# Shaping a minibinder for a TusA family sulfurtransferase

The target is a sulfurtransferase TusA family protein from Alphaproteobacteria.

Target sequence: MGCARGQRSRTIYWNIVPVSSAEIPPTVSVVTLDITDDVCPMTFVRTRIELDRLPADGVLVVLLADGEPLENVPRSAAELGYRVDPPEPHPPGSGIWRITIRHHPQATSGG

Starting binder sequence: MLEEFKKKARKVWKKIAKISDNDPEEAKKVAEKFFDDFSKKTRKKNSSLSWKDYNKIANYFYKFYKAFLEFFSKSKKEKKKLFKEILDYIDKI

Folding the sequences together gives this model.
Amino acid sequence: MGCARGQRSRTIYWNIVPVSSAEIPPTVSVVTLDITDDVCPMTFVRTRIELDRLPADGVLVVLLADGEPLENVPRSAAELGYRVDPPEPHPPGSGIWRITIRHHPQATSGG
Amino acid sequence: MLEEFKKKARKVWKKIAKISDNDPEEAKKVAEKFFDDFSKKTRKKNSSLSWKDYNKIANYFYKFYKAFLEFFSKSKKEKKKLFKEILDYIDKI
């Protein structure tokens, strides 16, 4: 027969902050598409297919070759209304570039 | 170039529909080869297309490639409907 009673944990819940949404790393859906072996227009075609499937808060990362893909794919995505970050070498000197595409955030959610 | 694309696209889609039930992986390879070969042909001929012409070709490729991908994700009934829609589109362009 146990006699444990009358004690209570007075531990302050200072470290159990409801950080459920603020502390969690971005839960943004990130899709990576490698088209380094494709030639235009299939470079854009594959990119557009993935953009069609991209959730509203998702991010599409595209790996592509220098030259026509780097010139055409970002331009095409921008003309379709997507937000396209400046291309970044991936890595420098490789001939491979990375672009990040997402739905444009200009949709006036607040009016 | 557009008429050549339409003629080949029509043939490839008929072949894909014929073999897709028995060998879907071969059907996918046939489709991928068509798009790859025609992209290379489009680019290889001097690469001097204006942006407007390039964009027009790219949009045709997009519609056909999208239809191909959706074809394999659809039920058999929906596959037949999609196949007919694509053939009709080819006739219109």
């Amino acid at each position: 027969m146990g006699c444990a009673r009358g004690q209570r944990s007075r531990t302050i819940y200072w470290n159990i902050v409801p950080v459920s949404s603020a502390e969690i790393p971005p839960t943004v859906s990130v899709v990576t598409l490698d088209i380094t072996d494709d030639v235009c227009p299939m470079t854009f075609v594959r990119t557009r297919i993935e953009l069609d499937r991209l959730p509203a808060d998702g991010v599409l990362v595209v790996l592509l070759a220098d030259g026509e893909p780097l010139e055409n794919v970002p331009r095409s995505a921008a003309e379709l209304g997507y937000r396209v970050d400046p291309p970044e070498p991936h890595p420098p000197g490789s001939g491979i570039w990375r672009i990040t595409i997402r739905h444009h955030p200009q949709a006036t959610s607040g009016g | 170039m557009l008429e050549e694309f339409k003629k080949k696209a029509r043939k490839v889609w008929k072949k894909i529909a014929k073999i897709s039930d028995n060998d879907p992986e071969e059907a996918k390879k046939v489709a991928e080869k068509f798009f790859d070969d025609f992209s290379k042909k489009t680019r290889k001929k001097n690469s001097s297309l204006s942006w407007k012409d390039y964009n027009k070709i790219a949009n045709y490729f997009y519609k056909f490639y999208k239809a191909f991908l959706e074809f394999f994700s659809k039920s058999k009934k929906e596959k037949k409907k999609l196949f007919k829609e694509i053939l009709d589109y080819i006739d219109k362009i």

All structures and binding effects described here are computed, not measured.

## The contact faces of binder helices 2 and 3

Assume D36→R is introduced in binder helix 2. Is binding predicted to drop?

Prediction: No, it stays about level. D36 has no steady target contact, and arginine only grazes target V39, so the charge reversal probably has little to act on. The starting design remains the incumbent, the best design so far, on which each new variant is built.

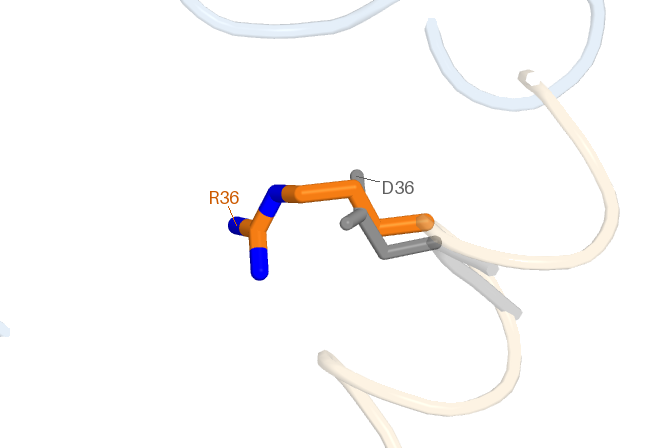
D36→R, with the old side chain gray and the new one orange; target residues, blue in close-ups, are too distant to be drawn here. Here and below, any dashes link polar atoms that lie close in one sampled model; only those that persist from model to model count as bonds in the text.

Is S47→H/F61→W/K66→F, spanning helices 2 and 3, expected to enhance or reduce affinity?

Prediction: It reduces it greatly. In the incumbent, S47 has no steady contact, F61 rests on target P41 and M42, and K66 touches target I49 and forms a salt bridge with target D52. The variant cannot be placed reliably on the target, so crowding by tryptophan and loss of the charge pair are only possible causes.

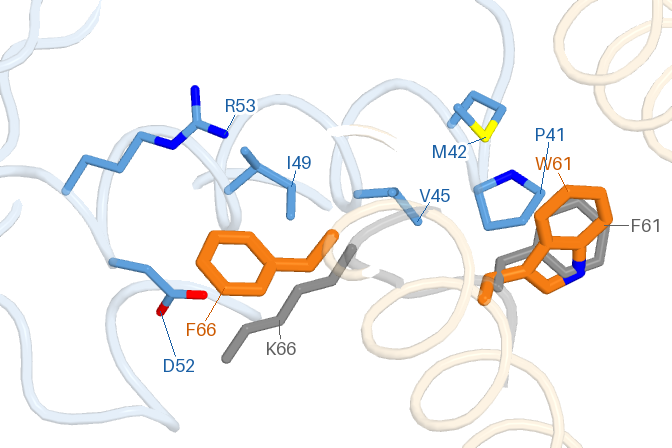
F61→W and K66→F laid onto the earlier design's pose, with target P41, M42, I49 and D52.

Which better describes the modelled F61→M variant, in helix 3: a stronger binder than the incumbent, or a weaker one?

Prediction: A stronger one, and it becomes the incumbent. Methionine meets the same target residues as phenylalanine, P41 and M42, so the contacts alone do not explain the gain. A flexible chain may fit this nonpolar patch better than a rigid ring.

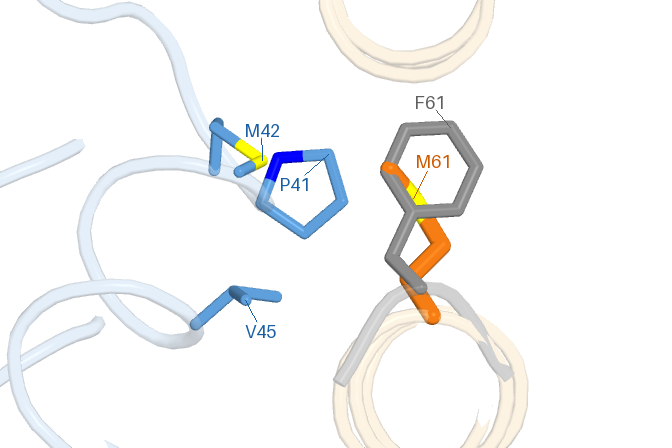
F61→M beside target P41, M42 and V45.

After Y54→D in helix 3, is the binder predicted to attach better than before?

Prediction: No, far less well. Tyrosine lies against target C40, P41 and N72, whereas the short, charged aspartate holds no steady contact. The binder shifts, its N46 leaving target E68 and its W51 leaving target R75, which suggests that the ring helps seat both helices.

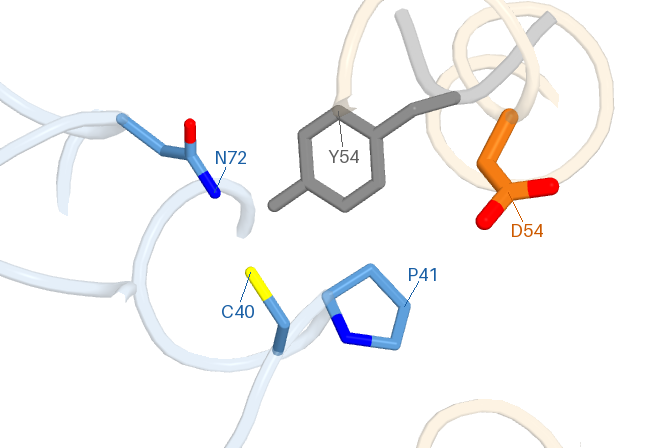
Y54→D with target C40, P41 and N72.

## Around target M42, R46 and I49

Assume E32→I/S39→R/I57→L is introduced across helices 2 and 3. Is binding predicted to drop?

Prediction: Yes, sharply. In the incumbent, E32 pairs with target R46, S39 hydrogen-bonds to the backbone of target M42, and I57 brushes target P41. The variant yields no trustworthy pose. Arginine may be too large for the serine's place, but no mutation can be singled out.

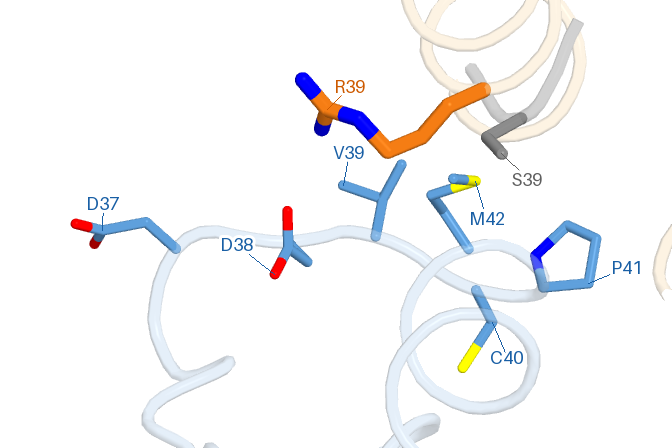
S39→R laid onto the earlier design's pose, beside target residues D37 through M42.

Is Y65→N, in helix 3, expected to enhance or reduce affinity?

Prediction: It reduces it greatly. Tyrosine covers target M42, V45 and I49 and hydrogen-bonds to target R46. Asparagine reaches only V45 and I49 of these, while binder N46 loses target E68 and binder K66 loses target I49. A small polar side chain seems a poor match for this largely hydrophobic surface.

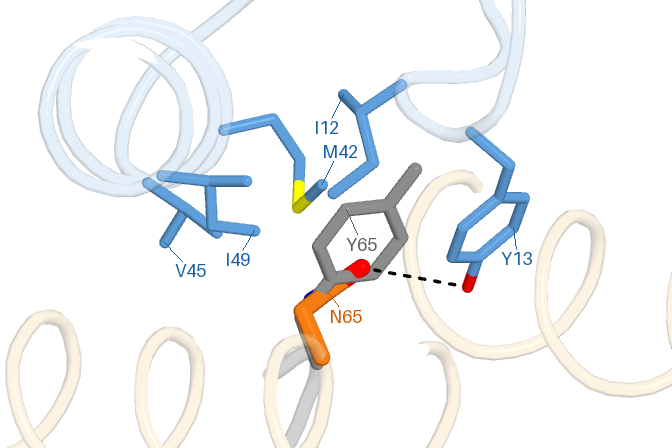
Y65→N with target M42, V45 and I49, the old binder laid onto the new pose.

Is the F35→Y variant, in helix 2, modelled as a stronger or a weaker binder than the incumbent?

Prediction: A weaker one. Either ring sits against target M42, though binder A58 loses touch with target F44. The added hydroxyl may be awkward to bury beside methionine, but the contacts do not establish this.

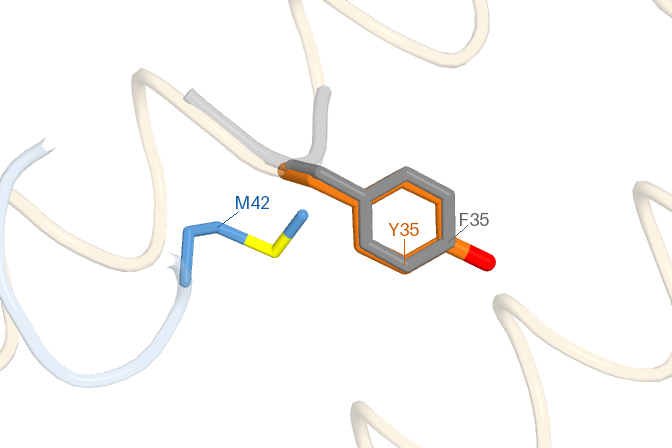
F35→Y beside target M42, the old binder laid onto the new pose.

With E32→P/Y62→F, in helices 2 and 3, should we expect the binder to attach better?

Prediction: No, much less well. Position 32 gives up its salt bridge to target R46, and proline may also disturb the helix. At 62, phenylalanine keeps target R48 and I49 but loses the tyrosine's packing and hydrogen bond with target D52. Binder T42 and N46 lose contacts too. Either mutation could be responsible.

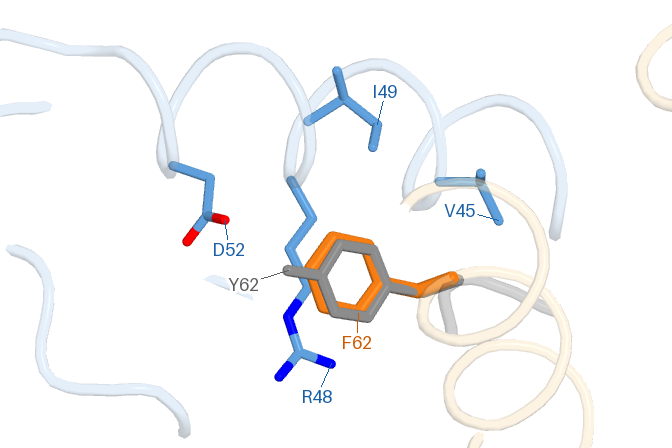
Y62→F among target V45, R48, I49 and D52.

Suppose helix 3 receives Y65→L/K66→R. Is binding predicted to drop?

Prediction: Yes, it drops. Leucine retains target V45 and I49 but not target M42 or the hydrogen bond to target R46. Arginine still touches target I49, yet despite its positive charge it does not reproduce the lysine's salt bridge with target D52. Both losses may contribute.

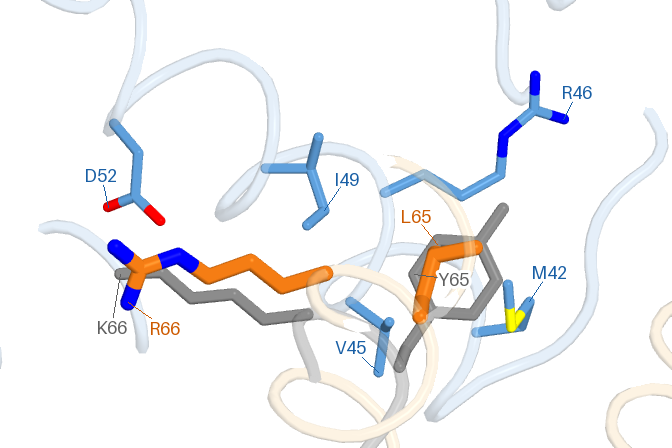
Y65→L and K66→R with target M42, V45, R46, I49 and D52.

Is R43→Q/I57→M/Y65→V, across helices 2 and 3, expected to raise or lower affinity?

Prediction: It lowers it. Position 43 trades contact with target V39 for a hydrogen bond to target E68, and position 57 loses its faint touch on target P41. Valine at 65 still reaches target M42, V45 and I49, but its side chain cannot hydrogen-bond to target R46. The cost cannot be divided among the mutations.

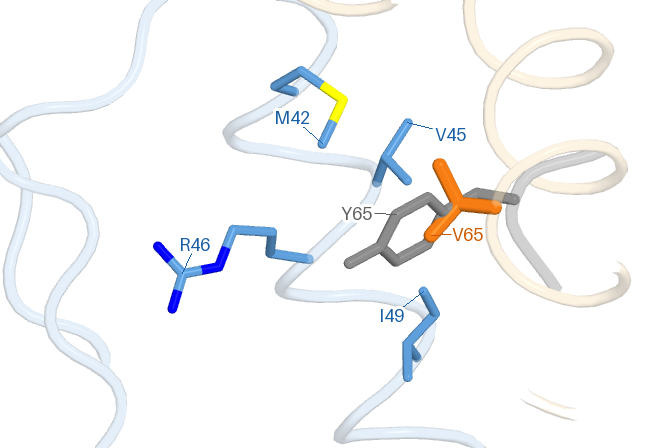
Y65→V with target M42, V45, R46 and I49.

## Around target P41 and the adjoining loop

Which describes the modelled M61→V variant, in helix 3: stronger than the incumbent, or weaker?

Prediction: Weaker. Valine keeps target P41 but exchanges target M42 for V45, and binder T42 comes off target P41. Methionine's longer reach may suit this spot better, and valine's branching near the backbone is also less favorable in a helix.

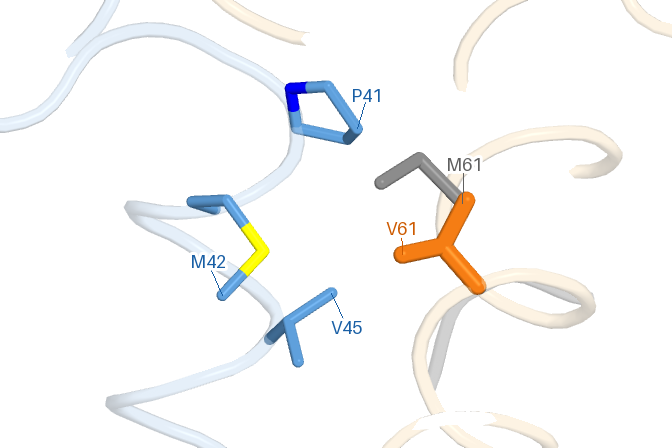
M61→V beside target P41, M42 and V45.

After E32→D/S39→E in helix 2, is the binder computed to attach better?

Prediction: No, less well. The shorter aspartate loses the salt bridge to target R46. Glutamate replaces the serine's hydrogen bond to the target M42 backbone with one to the target V39 backbone, and presses against target D38, V39 and M42. Repulsion from that nearby aspartate may hurt. The pose also moves, and binder Y65 loses its hydrogen bond to target R46.

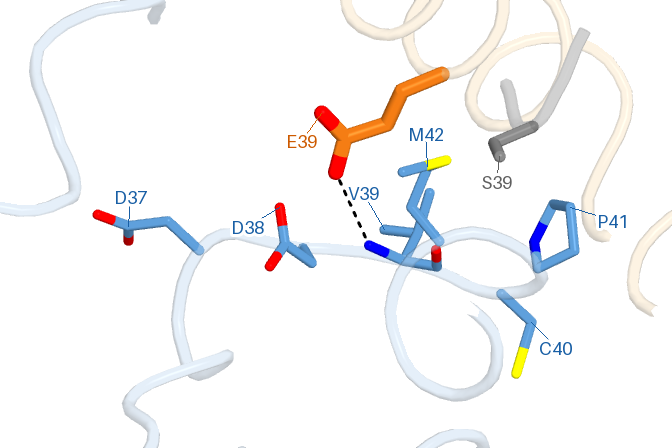
S39→E beside target D38, V39 and M42.

Assume Y54→H/Y65→L is introduced in helix 3. Is binding predicted to fall?

Prediction: Yes, it falls. Histidine keeps target P41 but loses target C40 and N72, while leucine again gives up target M42 and R46. Together with Y54→D, this suggests that position 54 benefits from tyrosine's reach, although histidine is not tested alone.

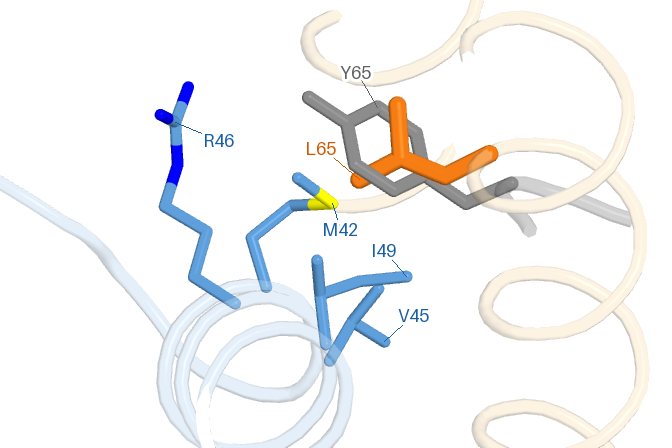
Y65→L with target M42, V45, R46 and I49.

Is N46→F/Y65→L, in helices 2 and 3, expected to enhance or reduce affinity?

Prediction: It enhances it, and both mutations join M61 in the incumbent. Binder N46 touches and hydrogen-bonds to target E68; phenylalanine instead lies on target P41, while binder S47 takes up a hydrogen bond to target E68. Leucine keeps target M42 and I49 but loses target V45 and R46. Since Y65→L also appears in two losing variants, the new nonpolar contact at 46 is a plausible source of the gain, but no variant isolates it.

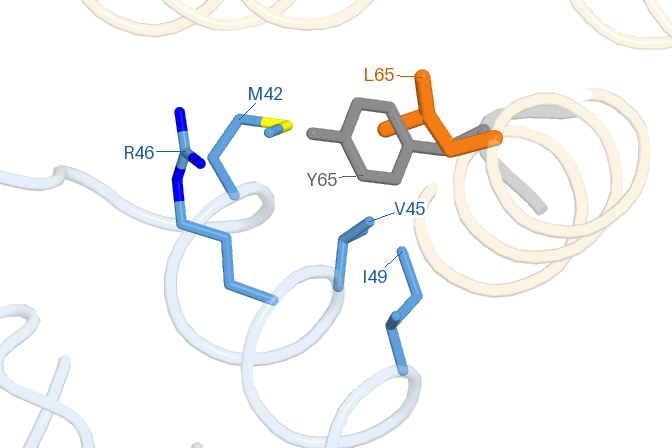
Y65→L beside target M42, V45, R46 and I49.

Is the E32→V/D36→R variant, in helix 2, modelled as stronger or weaker than the incumbent?

Prediction: Far weaker. At 36, arginine turns a like-charge encounter with target D38 into a salt bridge, but it also approaches the positive target R46, whose partner E32 is now a valine with no steady contact. Binder M61 and L65 both lose target M42. One new charge pair apparently cannot offset these changes.

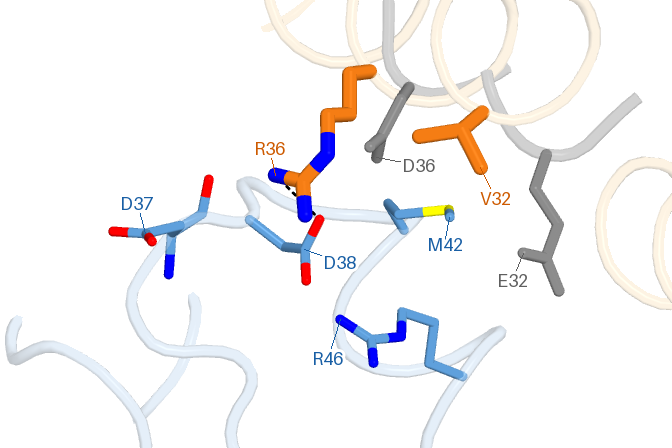
E32→V and D36→R with target D37, D38, M42 and R46.

After F35→L/S39→V/A58→Q, across helices 2 and 3, is the binder predicted to attach better?

Prediction: Yes, it attaches better and becomes the incumbent. Leucine preserves the contact with target M42. Binder S39, which by now only skims target V39 through M42, gives way to a valine nestled against target P41 and M42. Where alanine at 58 just grazes target P41 and V45, glutamine lies against target P41 and F44 and hydrogen-bonds to target S76.

Binder R43 also gains a salt bridge with target E68 and a hydrogen bond to the target C40 backbone, while binder E32 loses its bridge to target R46. Fuller packing around target P41 may explain the gain, which belongs to the mutations jointly.

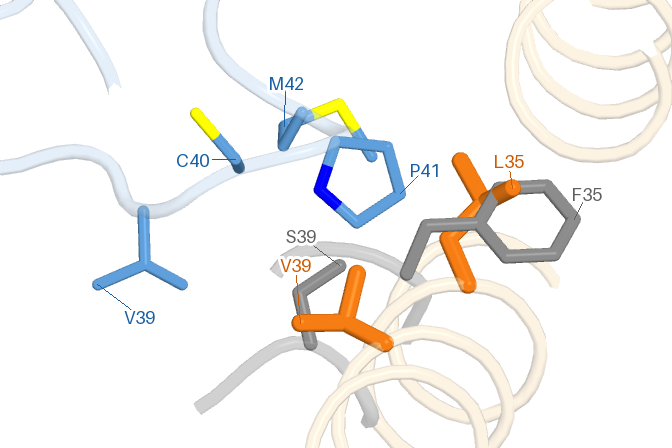
F35→L and S39→V with target V39, C40, P41 and M42.

## The whole interface

The best design carries F35→L/S39→V/N46→F/A58→Q/F61→M/Y65→L. It is predicted to bind far better than the starting design, and its interface is modelled with confidence.

Final sequence: MLEEFKKKARKVWKKIAKISDNDPEEAKKVAEKFLDDFVKKTRKKFSSLSWKDYNKIQNYMYKFLKAFLEFFSKSKKEKKKLFKEILDYIDKI

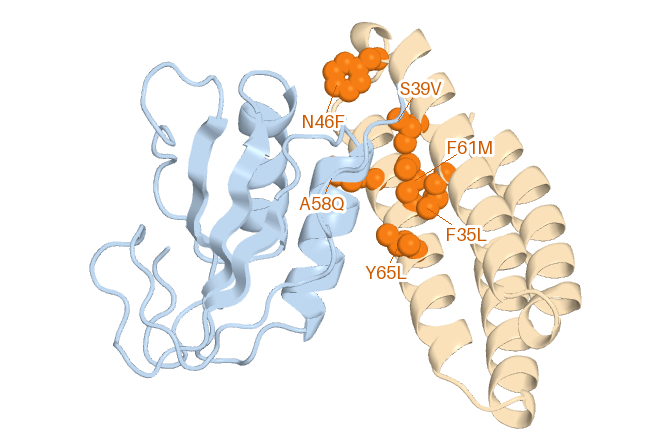
The final complex, with the target pale blue, the binder pale orange and the side chains that differ from the start as orange spheres.

What does this target want from a binder?

The predictions favor nonpolar cover for target P41 and M42, supplied by binder L35, V39 and M61, with Y54 spanning target C40, P41 and N72. Methionine at 61 is the only gain shown by a single mutation. Binder Y62, L65 and L69 extend the cover over the target's V45 and I49 patch. Phenylalanine at binder position 46, which ends up against target E68, is favored in combination with L65.

Around this core, the favored design places polar partners: binder R43 for target E68, W51 and N55 for target E79, Q58 for target S76, N59 for target R48, and Y62 and K66 for target D52.

The predictions disfavor aspartate at binder position 54, asparagine at 65, valine at 61 and tyrosine at 35. Less directly, they argue against long charged residues at 39 and against giving up the polar bonds to target D52. Every variant replacing binder E32 also loses, but each carries other mutations and the best design lacks its salt bridge, so keeping that glutamate is only a precaution.